# A nanobody interface with a heavy-metal-associated domain

The target was a heavy-metal-associated domain-containing protein from an unclassified Thiobacillus, and the binder was a 122-residue nanobody.

Target sequence, possibly one domain of the protein: MTKLIRFQVIGEERMHCASCEARVVLGLRRLPGVRDVHASAQTQQISVSVDSGPVTSEQLQEKLLELGYRAEPVARDH

Starting nanobody: QVQLQESGGGLVQAGGSLRLSCAASGNITSSNTMGWYRQAPGKEREFVAGIQSNGDTGYADSVKGRFTISRDNAKNTVYLQMNSLKPEDTAVYYCAVGNAIGSFARRFMDYWGQGTQVTVSS

Computed backbone of the complex, before any changes:
């Protein structure tokens, strides 16, 4: 089953345009086990669909930082 | 090497307008980002507006609807039209160029201008 992991961008550096969204999508899709990525400059949210692979939310978060964005996982309770 | 020459700063009354220009000379990659950043006294340099070589633009929330960025790729020049200026817009405005697209983050800007003062009086 595919698992959904969501992030909220929280730092000063924000996505502002389609090129920013594309950079995030392409960067995260290179990680093994990532099926699909959606990034929105409108909401500053990033959603990552992952397979049963070794990729963790911490690895995704670190990749986001490498791409220029500080982001925190969104709690799944809601 | 890339050199940036800014112009257009000055003193203006609240509600007024200014147009900043920044000409880049030197060896710039075809995929690049140009932008404007500002620093008020005692504050960190913050993003104002940016434009990618493909035409995509971005604005800080505080300036949306009031500021417009544009570029002339033939001249490697970026412009910032600042309308409805407020005292809170008072800062040194810096032009910057980065050799890649997809981010307006300060750390990805490779070259910076000397800055031009914008002062908005109430």
């Amino acid at each position: 089953m595919t698992k959904l992991i969501r992030f909220q961008v929280i730092g000063e550096e924000r996505m502002h345009c389609a090129s920013c969204e594309a950079r995030v999508v392409l960067g995260l899709r290179r990680l093994p086990g990532v099926r699909d990525v959606h990034a929105s400059a409108q909401t500053q949210q990033i959603s990552v669909s992952v397979d049963s692979g070794p990729v963790t939310s911490e690895q995704l978060q670190e990749k986001l930082l490498e791409l220029g964005y500080r982001a925190e996982p969104v709690a799944r309770d809601h | 090497q890339v050199q940036l020459q800014e112009s257009g700063g000055g003193l203006v009354q609240a509600g007024g307008s200014l147009r900043l220009s920044c000409a880049a000379s030197g060896n710039i990659t075809s995929s690049n980002t140009m932008g404007w950043y500002r620093q008020a006294p005692g504050k960190e340099r913050e993003f104002v507006a940016g434009i990618q070589s493909n035409g995509d633009t971005g604005y800080a929330d505080s300036v949306k609807g009031r500021f417009t960025i544009s570029r002339d790729n033939a001249k490697n020049t970026v412009y910032l039209q600042m309308n409805s200026l407020k005292p809170e817009d008072t800062a040194v405005y810096y032009c910057a160029v980065g050799n890649a697209i997809g981010s307006f983050a300060r750390r990805f800007m490779d070259y910076w201008g000397q800055g031009t003062q914008v002062t908005v009086s109430s």

Residues are numbered sequentially along each chain, not by an antibody scheme. The target site comprised the helical residues Ala18, Ser19, Cys20, Arg23, Glu66 and Leu67, and the loop residues Glu12, Glu13, Arg14, His16, Cys17, Gly68 and Tyr69.

The nanobody's CDR2 loop met target His16, Cys17 and Ser19, while framework Phe47 lay against target His16. In its CDR3 loop, Phe104 covered target His16, Cys17 and Cys20, and Arg106 formed salt bridges with target Glu12 and Glu13.

All structures and binding effects were computed, and none was tested experimentally. Each trial mutated the nanobody, starting from the best design so far.

## CDR3 and target Glu13, Arg23 and Gly68

Trial 1 made Ala100Val + Ala105Asn. Ala100 had no steady contact, and Ala105 rested against target Glu13. The model predicted improved binding, and both mutations were kept. Val100 reached target Arg23, while Asn105 stayed on target Glu13 and added a hydrogen bond to the backbone of target Gly68. The binder's Asp56 also settled against target Ser19. Either mutation could have supplied the gain.

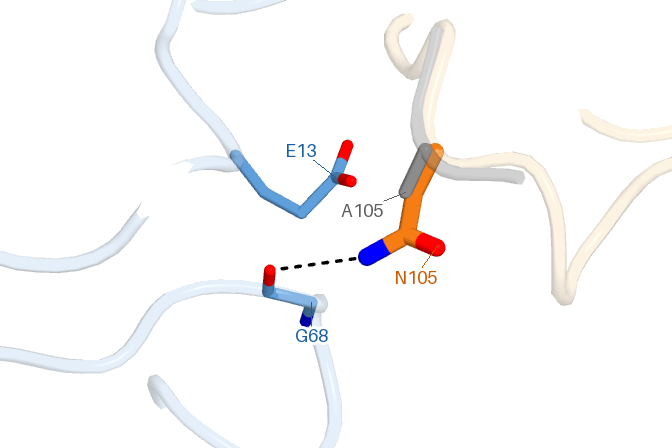
Ala105Asn beside target Glu13 and Gly68, with the old side chain gray, the new one orange and target residues blue. The close-ups each come from a single predicted structure, whose polar contacts are dashed; the text goes by what most predictions agree on, which may be fewer bonds.

Trial 2 made Val100Asp + Phe108Leu. Val100 lay against target Arg23, and Phe108 against target Leu67 and Gly68. The predicted effect was strongly unfavorable, and the pair was dropped. No reliable binding arrangement emerged. Leucine may have covered the patch less well than a ring, or aspartate may have been costly to bury, even near an arginine.

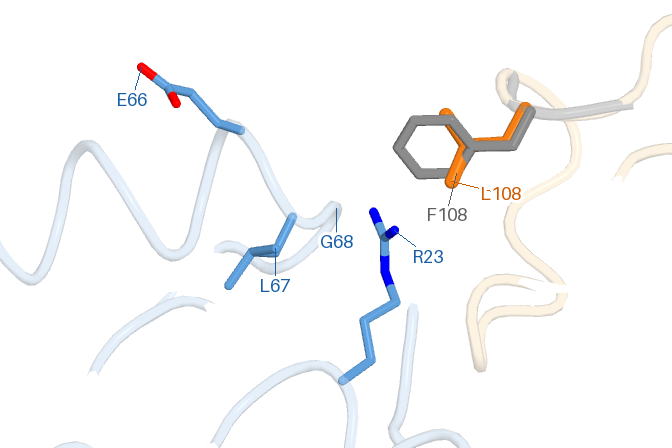
Phe108Leu, overlaid on the earlier pose, with target Arg23, Glu66, Leu67 and Gly68.

Trial 3 made Asn105His, changing the residue that touched target Glu13 and bonded to target Gly68. Predicted binding dropped, so asparagine stayed. Histidine still touched target Glu13, but the hydrogen bond disappeared, as did the packing of binder Asp56 on target Ser19. The smaller amide probably suited the backbone's geometry better.

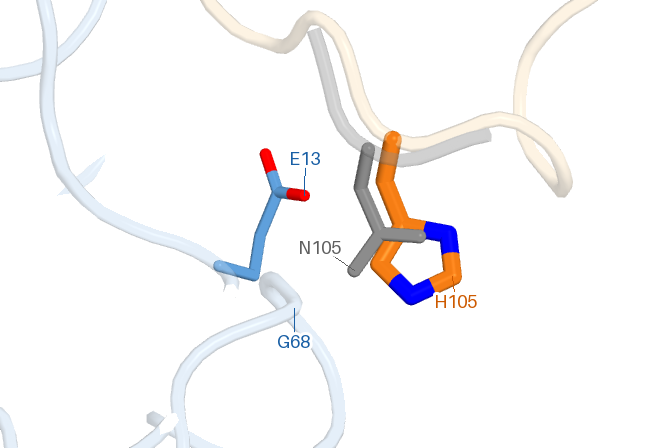
Asn105His with target Glu13 and Gly68.

Trial 4 made Arg107Gln. Arg107 hydrogen-bonded to the backbone of target Leu65 and Glu66. The target was expected to be bound far less well than by the best design so far, and the mutation was set aside. The model could not place the variant confidently. Glutamine is shorter and uncharged, so in this sequence the loss of reach or charge may have mattered.

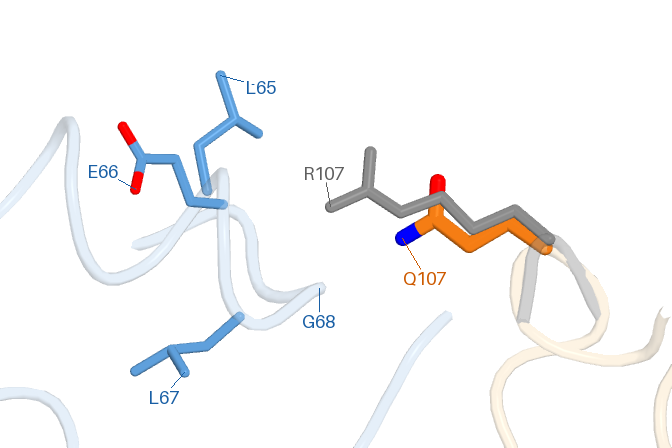
Arg107Gln, overlaid on the earlier pose, with target Leu65, Glu66, Leu67 and Gly68.

Trial 5 made Ile101Phe, at a residue that only grazed target Ser19 and Arg23. The model indicated essentially unaltered binding, and isoleucine stayed. The ring packed against target Ser19, but the added contact brought no clear advantage.

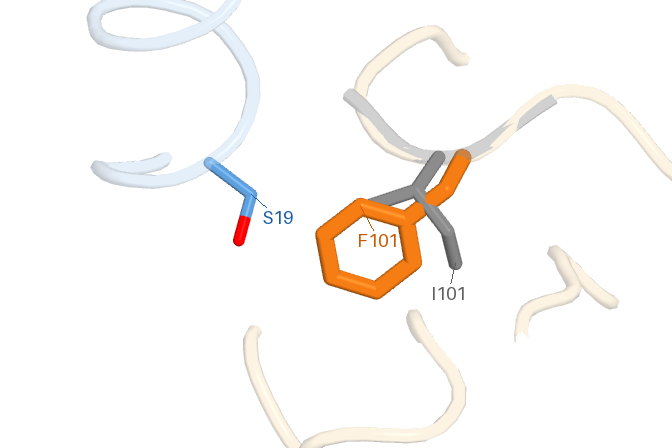
Ile101Phe with target Ser19.

Trial 6 made Asn99Arg + Ile101Thr + Ser103Ala + Arg107Gln. Asn99 had no steady contact, Ile101 grazed target Ser19 and Arg23, Ser103 lay against target Arg23, and Arg107 held its backbone hydrogen bonds. The computed effect was favorable, and all four were carried forward. Arg99 made no steady contact, Thr101 brushed target Arg23, Ala103 packed against it, and Gln107 only skimmed target Gly68.

The contacts did not explain the gain. Arg99 may have compensated for the charge removed at 107, but no trial isolated it. Evidently, the cost of Arg107Gln depended on the surrounding sequence.

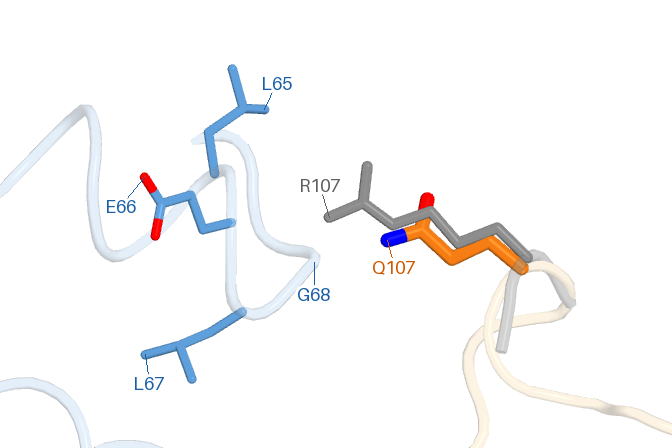
Arg107Gln with target Leu65, Glu66, Leu67 and Gly68.

## CDR2 and CDR3 around target Cys17 and Ser19

Trial 7 made Asp56Tyr + Asn105His. Asp56 packed against target Cys17 and Ser19 and hydrogen-bonded to both the serine's side chain and its backbone. Asn105 touched target Glu13 and bonded to target Gly68. Predicted binding fell sharply, and neither mutation was kept. No dependable pose was found. His105 had already been unfavorable alone, and a bulky tyrosine probably could not reproduce the aspartate's compact bonding.

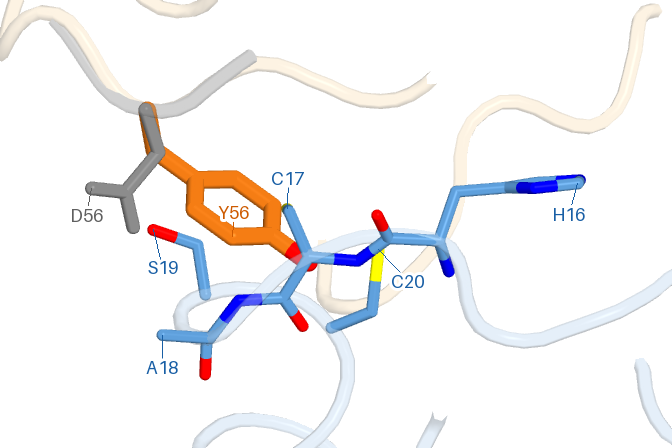
Asp56Tyr, overlaid on the earlier pose, with target His16, Cys17, Ala18, Ser19 and Cys20.

Trial 8 made Thr57Met + Phe108Ser. Thr57 lightly touched target His16 and Cys17, and Phe108 covered target Leu67 and Gly68. The target was predicted to be held much more weakly, so the pair was discarded. The variant's placement was uncertain. Losing the ring's nonpolar surface was a plausible cause, though methionine could have contributed.

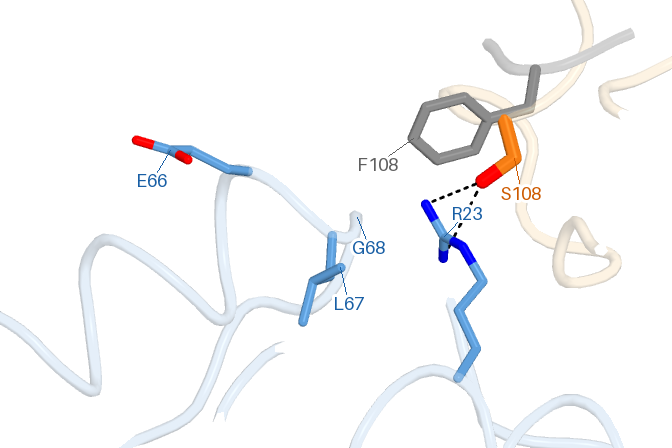
Phe108Ser with target Arg23, Glu66, Leu67 and Gly68.

Trial 9 made Asp56Val + Thr101Asp. Asp56 sat against target Cys17 and bonded to target Ser19, while Thr101 brushed target Arg23. Modeling pointed to severely impaired binding, and both were rejected. There was no trustworthy complex to inspect. Valine's side chain cannot accept hydrogen bonds, which may explain the loss, but the new charge at 101 was not tested separately.

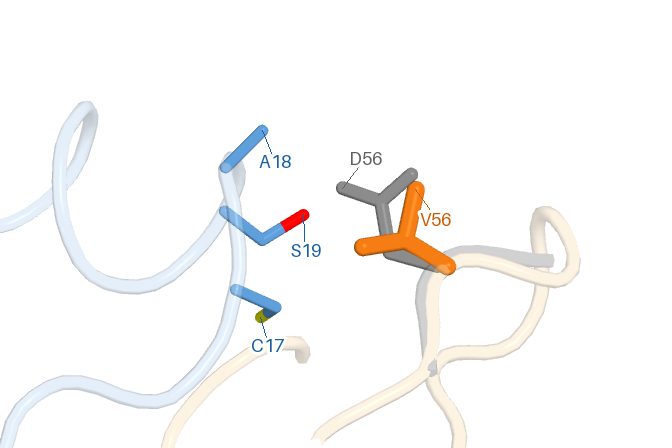
Asp56Val, overlaid on the earlier pose, with target Cys17, Ala18 and Ser19.

Trial 10 made Thr57Ser + Gly102Phe + Gln107Asn + Phe108Tyr. Thr57 grazed target His16 and Cys17, and Gly102 grazed target Ser19, Cys20, Arg23 and Tyr69. Gln107 skimmed target Gly68, while Phe108 packed on target Leu67 and Gly68. The predicted effect was highly unfavorable, and the set was dropped. No convincing pose remained. Crowding at 102 was one possible cause among four changes.

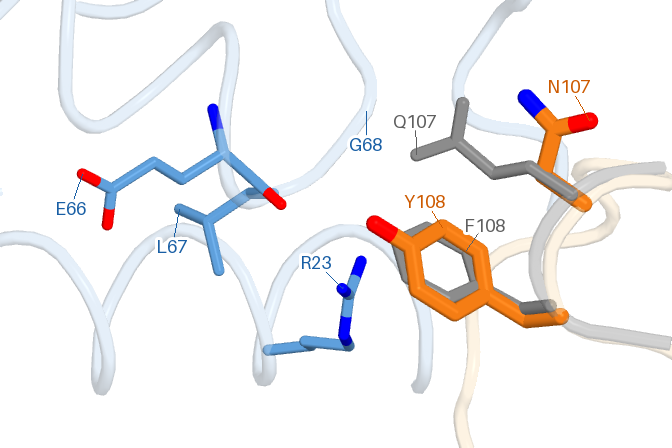
Phe108Tyr and Gln107Asn, overlaid on the earlier pose, with target Arg23, Glu66, Leu67 and Gly68.

Trial 11 made Asn54Tyr + Tyr59Lys. Asn54 hydrogen-bonded to target Ser19, and the backbone of Tyr59 bonded to target His16. Predicted binding stayed about level, and the pair was not adopted. Tyr54 had no steady contact, but Lys59 kept the backbone bond, which needs no particular side chain. Binder Asp56 gained a hydrogen bond to the backbone of target Ala18, perhaps offsetting the one lost.

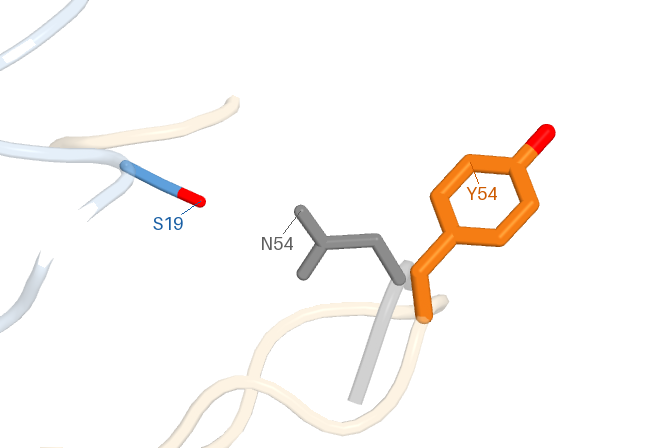
Asn54Tyr with target Ser19.

Trial 12 made Gly102Met, where glycine lay just within reach of target Ser19, Cys20, Arg23 and Tyr69. The target was expected to be bound far worse, so glycine stayed. The model found no credible placement. Together with trial 10, this suggested that the position lacked room for a large side chain, or needed glycine's backbone flexibility.

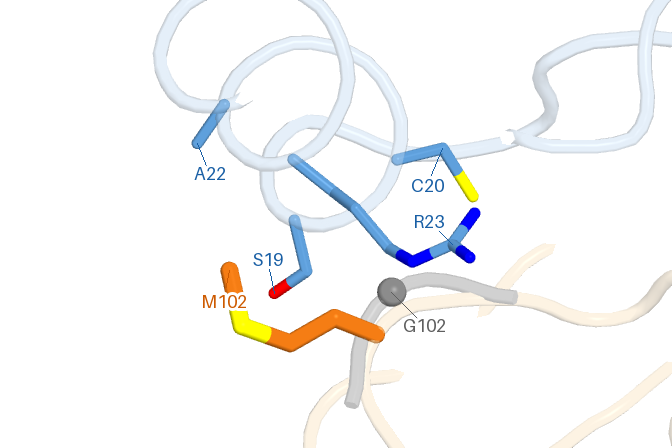
Gly102Met with target Ser19, Cys20, Ala22 and Arg23.

Trial 13 made Thr57Val, at the residue lightly touching target His16 and Cys17. The model predicted improved binding, and valine was kept. Its contacts were just as faint and did not explain the gain. Exchanging a hydroxyl for a methyl group may have helped the nanobody's own local structure.

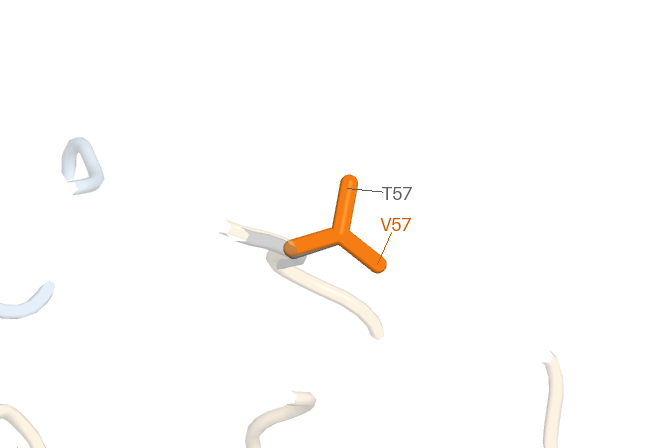
Thr57Val, with no target residue close enough to be drawn.

## The loops facing target Ser19 and Arg23

Trial 14 made Gln52Tyr + Thr101Gly + Ala103Pro + Asn105Ala. Gln52 packed on target Ser19, Thr101 brushed target Arg23, and Ala103 rested against that arginine. Asn105 touched target Glu13 and bonded to target Gly68. The computed effect was very unfavorable, and none was retained. No reliable complex emerged. Alanine could not make the asparagine's bond, and glycine and proline may have reshaped CDR3, but the causes could not be separated.

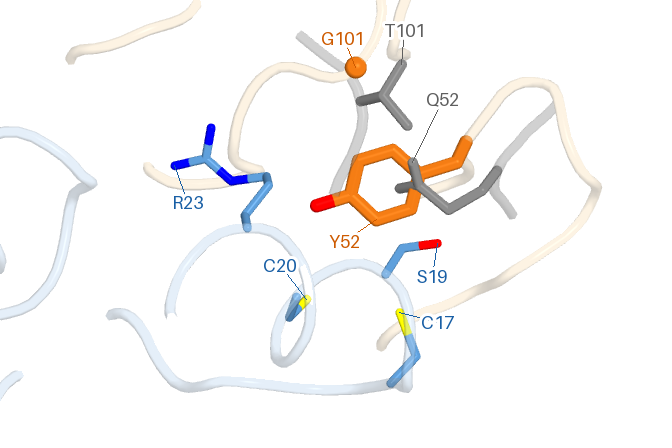
Gln52Tyr and Thr101Gly with target Cys17, Ser19, Cys20 and Arg23.

Trial 15 made Thr101Gly + Asp110Gln. Thr101 brushed target Arg23, and Asp110 had no steady target contact. Predicted binding dropped steeply, and the pair was discarded. The pose became uncertain. Since neither original residue made much contact, a loosened or distorted CDR3 seemed a plausible reason.

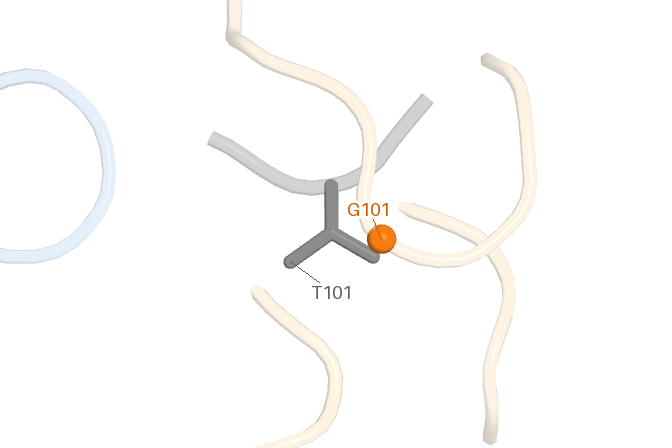
Thr101Gly, with no target residue close enough to be drawn.

Trial 16 made Thr101Phe + Ala103Val. Thr101 grazed target Arg23, and Ala103 packed against it. The target was predicted to be bound better than by the best design so far, and both mutations were kept. Phe101 lay against target Ser19, which binder Gln52 no longer packed on, and Val103 stayed against target Arg23. Larger nonpolar side chains probably filled this region better. Phe101 had been neutral against isoleucine in trial 5, however, so neither mutation could take sole credit.

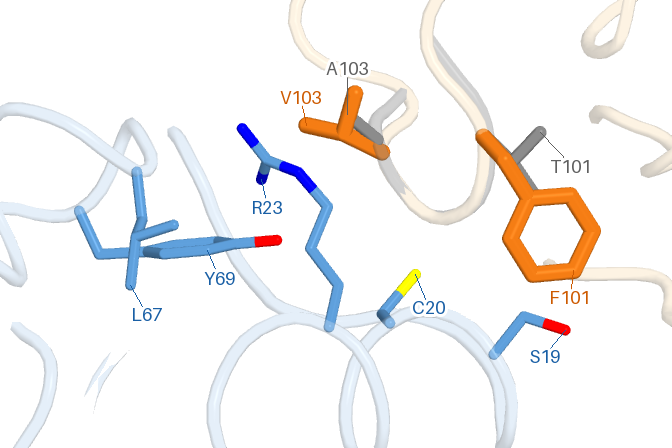
Ala103Val and Thr101Phe with target Ser19, Cys20, Arg23, Leu67 and Tyr69.

## The whole interface

The best design overall came from trial 16 and carried Thr57Val + Asn99Arg + Ala100Val + Ile101Phe + Ser103Val + Ala105Asn + Arg107Gln relative to the start. Its predicted binding was far better than the starting nanobody's, and its interface was modeled with confidence.

Final nanobody: QVQLQESGGGLVQAGGSLRLSCAASGNITSSNTMGWYRQAPGKEREFVAGIQSNGDVGYADSVKGRFTISRDNAKNTVYLQMNSLKPEDTAVYYCAVGRVFGVFNRQFMDYWGQGTQVTVSS

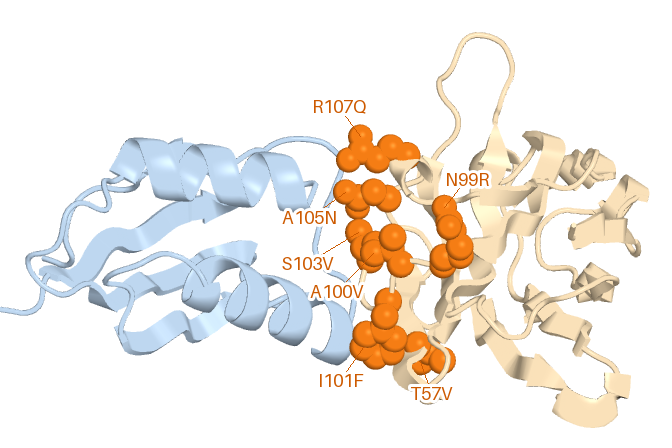
The final complex, with the target pale blue, the binder pale orange and side chains that differ from the start as orange spheres.

The predictions favored aromatic cover for two target patches: binder Phe47 and Phe104 around His16, Cys17 and Cys20, and binder Phe108 over Leu67 and Gly68. The first two were never mutated, so their importance was inferred from contacts alone. Compact polar side chains supplied hydrogen bonds, from binder Asp56 and the apparently more dispensable Asn54 to target Ser19, and from binder Asn105 to the backbone of target Gly68. Nonpolar residues suited binder positions 57, 101 and 103.

The predictions argued against a large side chain at binder position 102 and histidine at 105. Replacing Asp56 or Phe108, or putting glycine at 101, also fared badly, though always alongside other mutations. Overall, the models favored a binder with close nonpolar packing, a few well-placed hydrogen bonds and glycine preserved at 102.